The target is a Fis family transcriptional regulator from Gammaproteobacteria. Its binding site spans strands, helices and loops, mixing hydrophobic side chains with charged ones.

Target sequence: MRKSDKKINNNIRNILNQVCEQALIEVKNFVWLTHLVNYDKFPASLTIVCVFEFNDDLVQAKKSGSEAFLSDLIVKKLSTLNIKVKPEKQIIFDTEQNCENEHNGNWQLRLQP

The starting design, an 89-residue minibinder with three helices: QSEVQKTLKKNGGGFQALPQTPYQITLYILRYERRLVSLKAEMAALKADGGAAAKVELEVKKKQYAFVEKKIKKLKKQLKREEAKEAAQ

Predicted complex (target, then binder):
Amino acid sequence: MRKSDKKINNNIRNILNQVCEQALIEVKNFVWLTHLVNYDKFPASLTIVCVFEFNDDLVQAKKSGSEAFLSDLIVKKLSTLNIKVKPEKQIIFDTEQNCENEHNGNWQLRLQP
Amino acid sequence: QSEVQKTLKKNGGGFQALPQTPYQITLYILRYERRLVSLKAEMAALKADGGAAAKVELEVKKKQYAFVEKKIKKLKKQLKREEAKEAAQ
């Protein structure tokens, strides 16, 4: 990874940590988030995965507007780094329940394309 | 192939920026432990209610409790591994 890629990656990590801390307070049953990026195809490859605990928690987040709130917060925070994302393609919602059922709780395996 | 994996492939794949840091794993453990306390209180209230709907909801909460308990054990093991990696740097 190039030095410029490491700097961008650290900036994204720091801004998304701010999102995560805010969401832990404001979004019921939100657990954590992470990002994946291929720097040869950046910024289109930047993908944010937002994780809730159970599938019912995510259903309720959709109904309450919490999913949209989290998506809008991510877009806003990334824009402070001049990074534009298309949330319908680049922000994904998933659950620990899905990962357990499909990949025995192994997120490294589940997040491999 | 999961829907998440399909989307990641469409976006060009990528290097996952992290394993989770020890600090982040600690926050997740604390959140899950708080949820266990909340689930236990909800289960106690549902047992005291005893109605048909409460019995159905109680079984859901029992499964959630077991799932969160298992996740905490896995996260504590992960935390030890990540702390060991950081100490070795």
């Amino acid at each position: 990874m190039r030095k410029s890629d490491k700097k961008i990656n650290n900036n994204i990590r720091n801004i998304l940590n701010q999102v995560c801390e805010q969401a832990l307070i404001e979004v019921k049953n939100f657990v954590w988030l992470t990002h994946l990026v291929n720097y040869d195809k950046f910024p289109a490859s930047l993908t944010i995965v937002c994780v809730f605990e159970f599938n019912d928690d995510l259903v309720q987040a959709k109904k309450s507007g919490s999913e949209a709130f989290l998506s809008d917060l991510i877009v806003k925070k990334l824009s402070t780094l001049n990074i534009k994302v298309k949330p319908e393609k680049q922000i994904i919602f998933d659950t620990e329940q899905n990962c357990e059922n499909e990949h025995n709780g192994n997120w490294q395996l589940r997040l491999q394309p | 192939q999961s829907e998440v994996q399909k989307t990641l492939k469409k976006n060009g794949g990528g290097f996952q920026a992290l394993p989770q840091t020890p600090y982040q794993i600690t926050l997740y453990i604390l959140r899950y432990e708080r949820r266990l306390v909340s689930l236990k209180a909800e289960m106690a209230a549902l047992k005291a209610d005893g109605g048909a709907a409460a019995k159905v909801e109680l079984e859901v909460k029992k499964k959630q409790y077991a799932f969160v308990e298992k996740k905490i054990k896995k996260l504590k093991k992960q935390l030890k591994r990540e702390e060991a990696k950081e100490a070795a740097q």

Every structure and binding effect described here is computed, and none has been measured. All mutations are in the binder, and each round is compared with the current lead, initially the starting design.

Round 1. What does N11S+Q16L+R35L do, changing helix 1, the following loop and helix 2?

Result: The combination is predicted to be deleterious and is dropped. In the lead, N11 hydrogen-bonds to target T47 and K89, Q16 rests against target L36, and R35 forms a salt bridge with target D57. Losing polar links may be the cost, but the variant cannot be placed reliably, and no single mutation can be blamed.

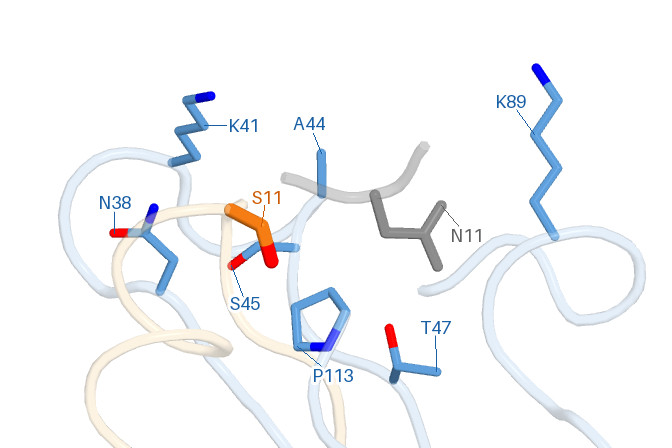
N11S overlaid on the lead's pose near target S45, T47 and K89, with the old side chain gray, the new one orange and target residues blue. These views use one predicted model apiece and draw its polar contacts as dashes; only those that persist from model to model count as bonds in the text.

Round 2. How does the loop mutation F15A fare?

Result: It is predicted to be neutral, so the lead stays. F15 hydrogen-bonds to target V37 backbone to backbone, while alanine only grazes target L36 and V37. The ring appears dispensable.

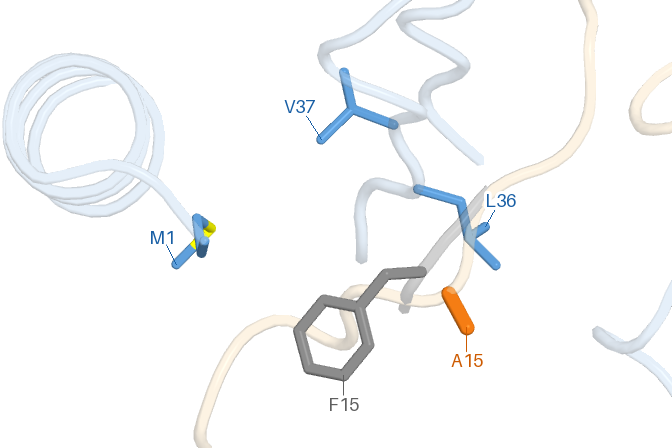
F15A beside target L36 and V37.

Round 3. What follows from F67M in helix 3?

Result: Predicted binding is about the same, and F67 remains. Its ring lies against target E53, F54, E96 and E100; methionine trades the first of these for target Q97. A flexible hydrophobic chain seems an adequate substitute.

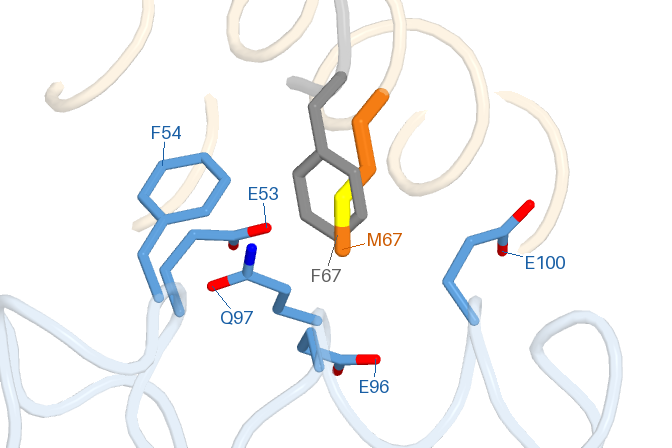
F67M among target E53, F54, E96, Q97 and E100.

Round 4. How does Q16L+R31L+R35S, in the loop and helix 2, compare?

Result: This is a far poorer predicted binder and is discarded. Besides changing Q16, it removes R31, which hydrogen-bonds to the backbone of target F30, and R35, the partner of target D57. Neither replacement carries a charge, but without a trustworthy pose the cause stays uncertain.

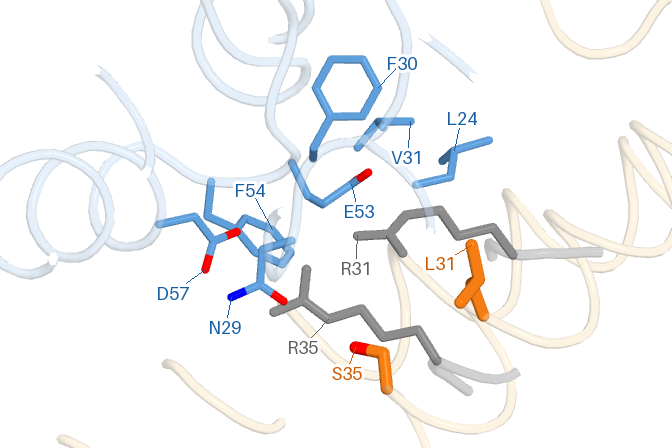
R31L and R35S with target L24, F30, F54 and D57.

Round 5. Does F15M in the loop change anything?

Result: The expected effect is neutral, and F15 stays. Methionine meets target T34, Q108 and L111 in place of the backbone bond to target V37. As with alanine, different contacts bring no clear advantage.

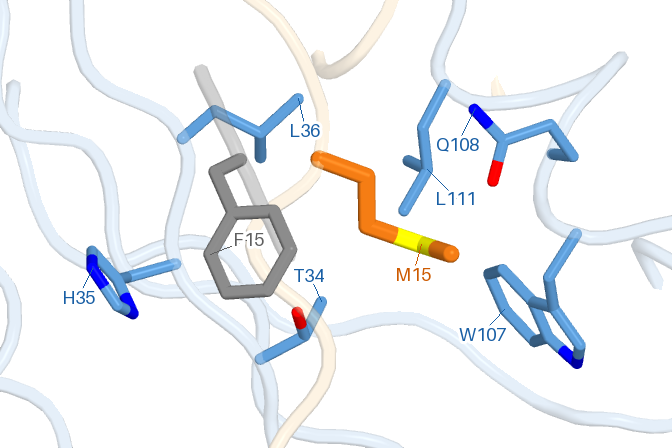
F15M near target T34, Q108 and L111, with the old binder overlaid on the new pose.

Round 6. What happens with Y28R in helix 2?

Result: The modelled interface improves, and this becomes the current lead. Tyrosine lies against target W32. Arginine keeps that contact, reaches target V31 and adds a salt bridge to target E96. Its long stem and charged tip plausibly suit a hydrophobic patch bordered by an acid.

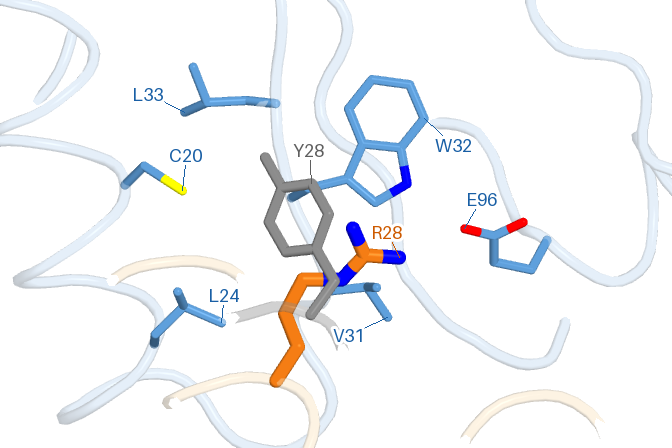
Y28R beside target V31, W32 and E96.

Round 7. What does adding a hydroxyl through F67Y do in helix 3?

Result: It is expected to hurt, so F67 is retained. Tyrosine still touches target E53, F54 and E100 but loses target E96, and binder V68 loses target F54. Since methionine was tolerated, the hydroxyl may be awkward to accommodate.

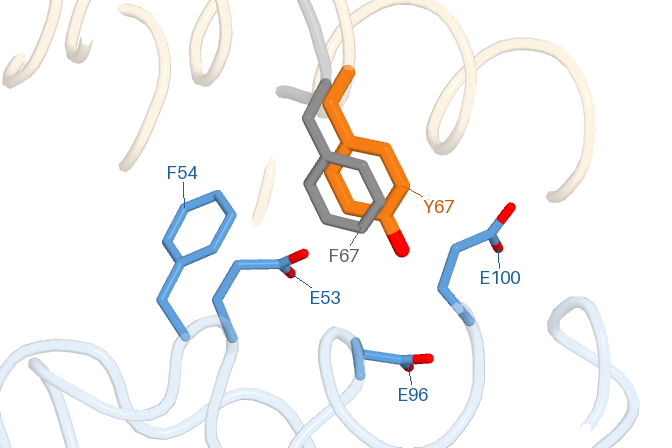
F67Y with target E53, F54, E96 and E100.

Round 8. How does V4E+R35K+K71G, one mutation per helix, fare?

Result: The modelled interface deteriorates sharply, and the lead stands. V4 nestles against target V49 and I92, and K71 pairs with target E96; neither replacement holds a steady contact. K35 keeps the salt bridge to target D57. Charge at a hydrophobic contact and glycine in a helix could both be costly, but their effects are not separated.

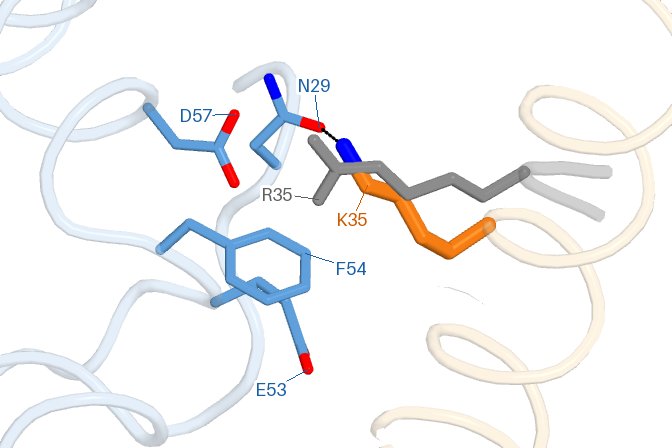
R35K, from the triple mutant, near target N29, F54 and D57.

Round 9. What does R35K do alone?

Result: It is predicted to be deleterious, and R35 stays. Lysine still touches target F54 and gains a hydrogen bond to target N29, but loses the salt bridge to target D57. Arginine's broader charged group may fit better, although lysine did make that bridge in round 8.

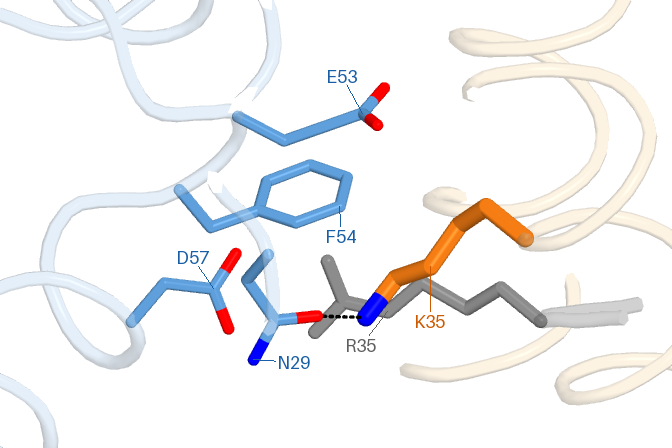
R35K alone near target N29, F54 and D57.

Round 10. What is the effect of L8Q+R31H+K71E, spread over all three helices?

Result: The variant is a poorer predicted binder and is set aside. Q8 puts a polar group where leucine met target L36 and P113. H31 keeps only the bond to target F30 from arginine's hydrogen bonds to the target backbone. E71 replaces a salt bridge with negative charge near target E96 and E100. Repulsion is plausible, though any of the three could contribute.

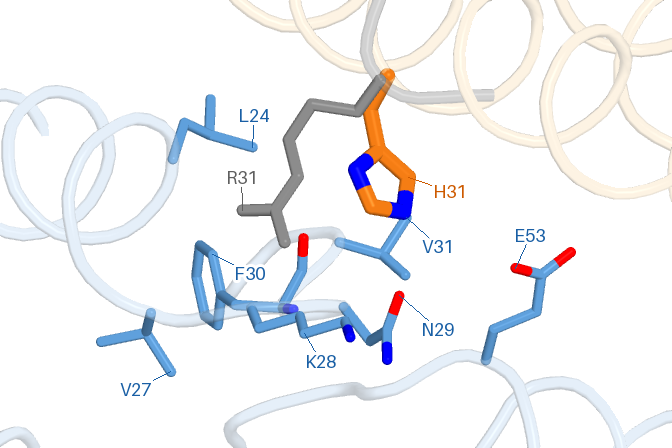
R31H near target L24, N29, F30 and V31.

Round 11. How does the interface respond to V68E in helix 3?

Result: The mutation is expected to hurt badly and is rejected. Valine sits against target F54, whereas glutamate lies near the like charge of target E53. Binder Y23, Q24 and L27 also lose contacts, suggesting that repulsion unsettles helix 2 as well.

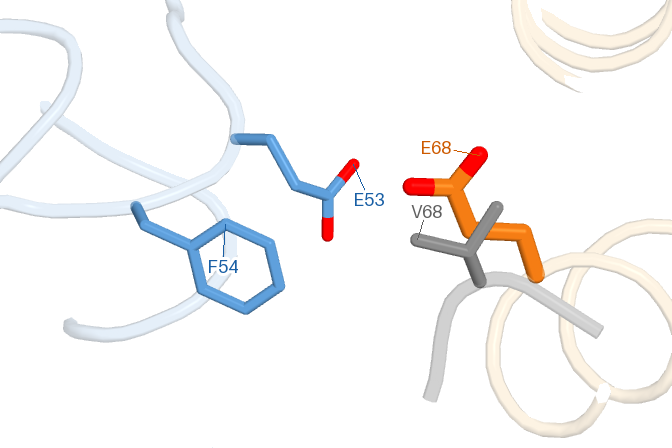
V68E beside target E53 and F54.

Round 12. What comes of L18D in the loop?

Result: It is predicted to be beneficial and joins the lead. Leucine merely leans on target R13. Aspartate forms a salt bridge with it and hydrogen-bonds to target N9, while its backbone bonds to target T34 and H35. This polar, positive spot appears to favor an acid.

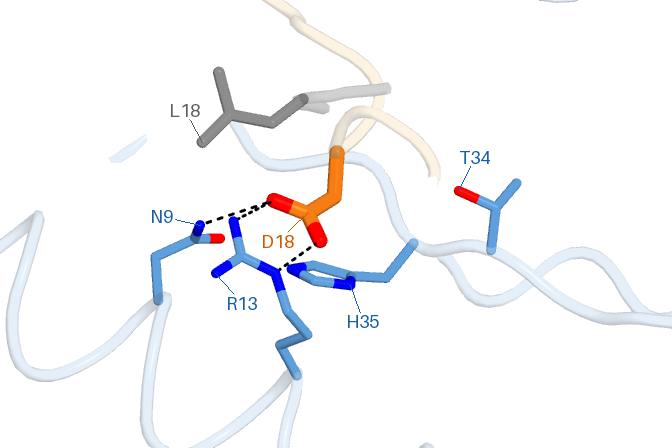
L18D near target N9, R13, T34 and H35, with the old binder overlaid on the new pose.

Round 13. What does R31A do in helix 2?

Result: The variant is a better predicted binder and takes the lead. Arginine touches target L24, F30 and V31 and donates a hydrogen bond to the target backbone; alanine touches only target V31. The contacts do not explain the gain, though alanine's small size and preference for helices might.

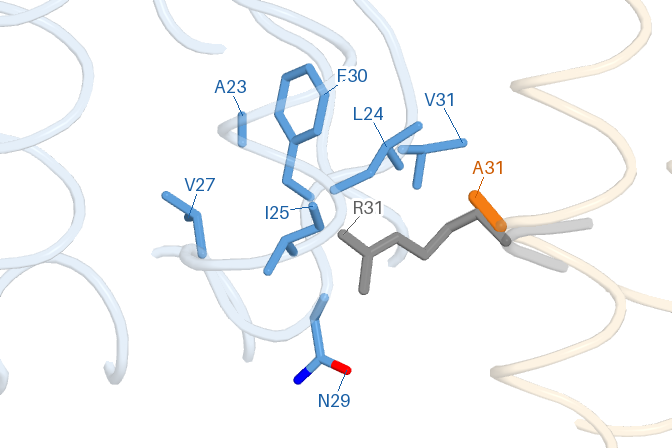
R31A near target L24, F30 and V31.

Round 14. How does R28Y, restoring the original helix 2 residue, compare now?

Result: It is predicted to be strongly deleterious, so R28 stays. Tyrosine preserves the contact with target W32 but gives up the salt bridge to target E96. Together with round 6, this suggests that the charge pair matters.

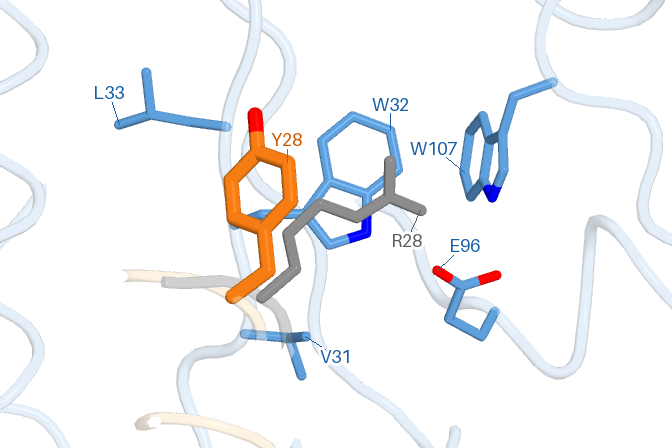
R28Y beside target W32 and E96.

Round 15. What about Q16K in the loop?

Result: The modelled interface holds about level, and the lead is unchanged. Both residues bond to target V37 backbone to backbone, which probably explains why the swap matters little.

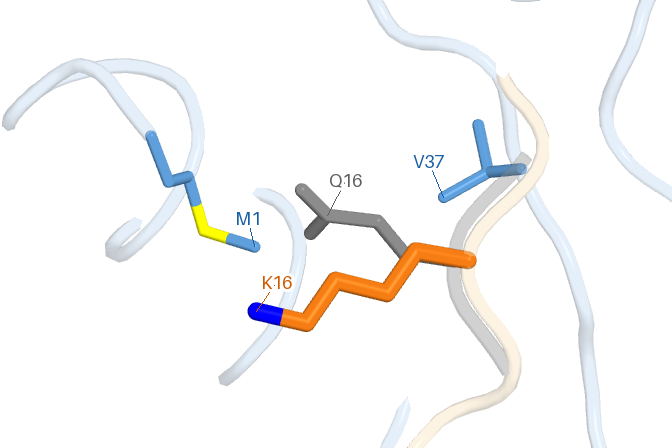
Q16K beside target V37.

Round 16. What does F15L+Q16K+Y32S do across the loop and helix 2?

Result: The set is expected to help, and all three are carried forward. L15 keeps phenylalanine's contacts with target L36, V37 and S45 and adds target N38. K16 retains the backbone bond. S32 loses tyrosine's hydrogen bond to target E96 and only brushes target V31 and E53. Q16K alone was neutral, so the gain may come from either other mutation or from the combination.

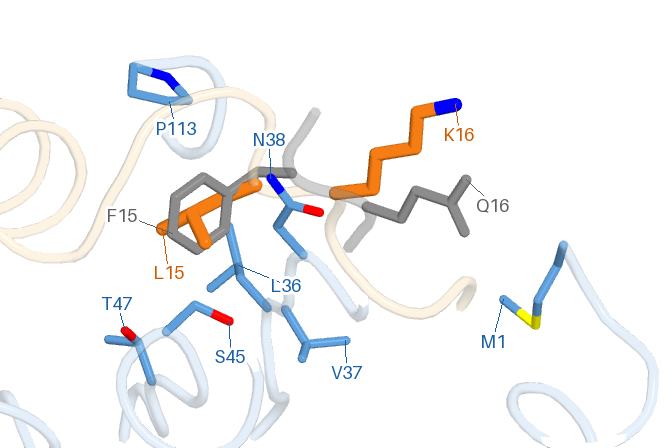
F15L and Q16K near target L36, V37, N38 and S45.

Round 17. How does K71N in helix 3 fare?

Result: It is predicted to be neutral, and K71 is kept. Lysine forms salt bridges with target E53 and E96, which asparagine scarcely reaches. Binder K70 gains a bridge to target E100, perhaps compensating.

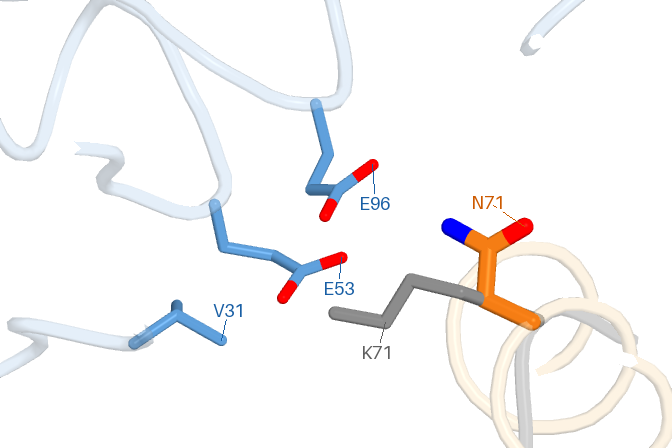
K71N near target E53 and E96.

The best design is the round 16 lead, carrying F15L+Q16K+L18D+Y28R+R31A+Y32S. It is a far better predicted binder than the start, and its interface is modelled with confidence.

Final sequence: QSEVQKTLKKNGGGLKADPQTPYQITLRILASERRLVSLKAEMAALKADGGAAAKVELEVKKKQYAFVEKKIKKLKKQLKREEAKEAAQ

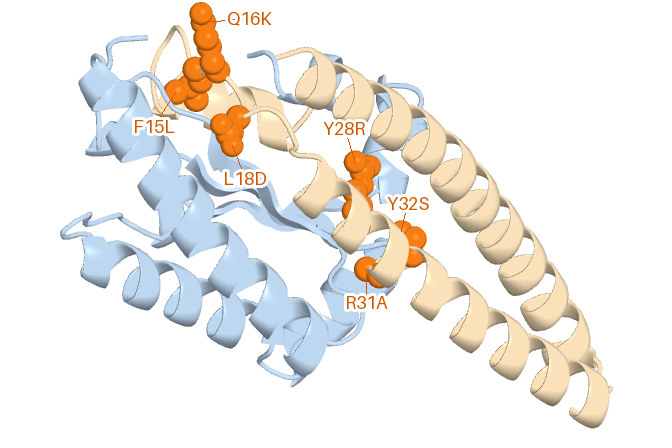
The final complex, with the target pale blue, the binder pale orange and side chains that differ from the start as orange spheres.

The predictions favor a binder that matches this target's local charges: aspartate at position 18 facing target R13, arginine at 28 spanning target W32 and E96, and arginine rather than lysine at 35 beside target D57. Around target F54, they favor hydrophobic side chains, with phenylalanine or methionine at binder position 67 and valine at 68. In helix 1, binder V4 and L8 supply packing and N11 supplies hydrogen bonds, though none was tested alone.

Alanine is preferred to arginine at binder position 31, and serine at 32 is favored in company with L15 and K16. Loop positions 15 and 16 tolerate some variety, as the loop pairs with the target through its backbone, and position 71 accepts lysine or asparagine. The predictions argue against tyrosine at 28 or 67 and against acidic residues facing target E53, E96 and E100, most clearly at binder position 68 and possibly at 71.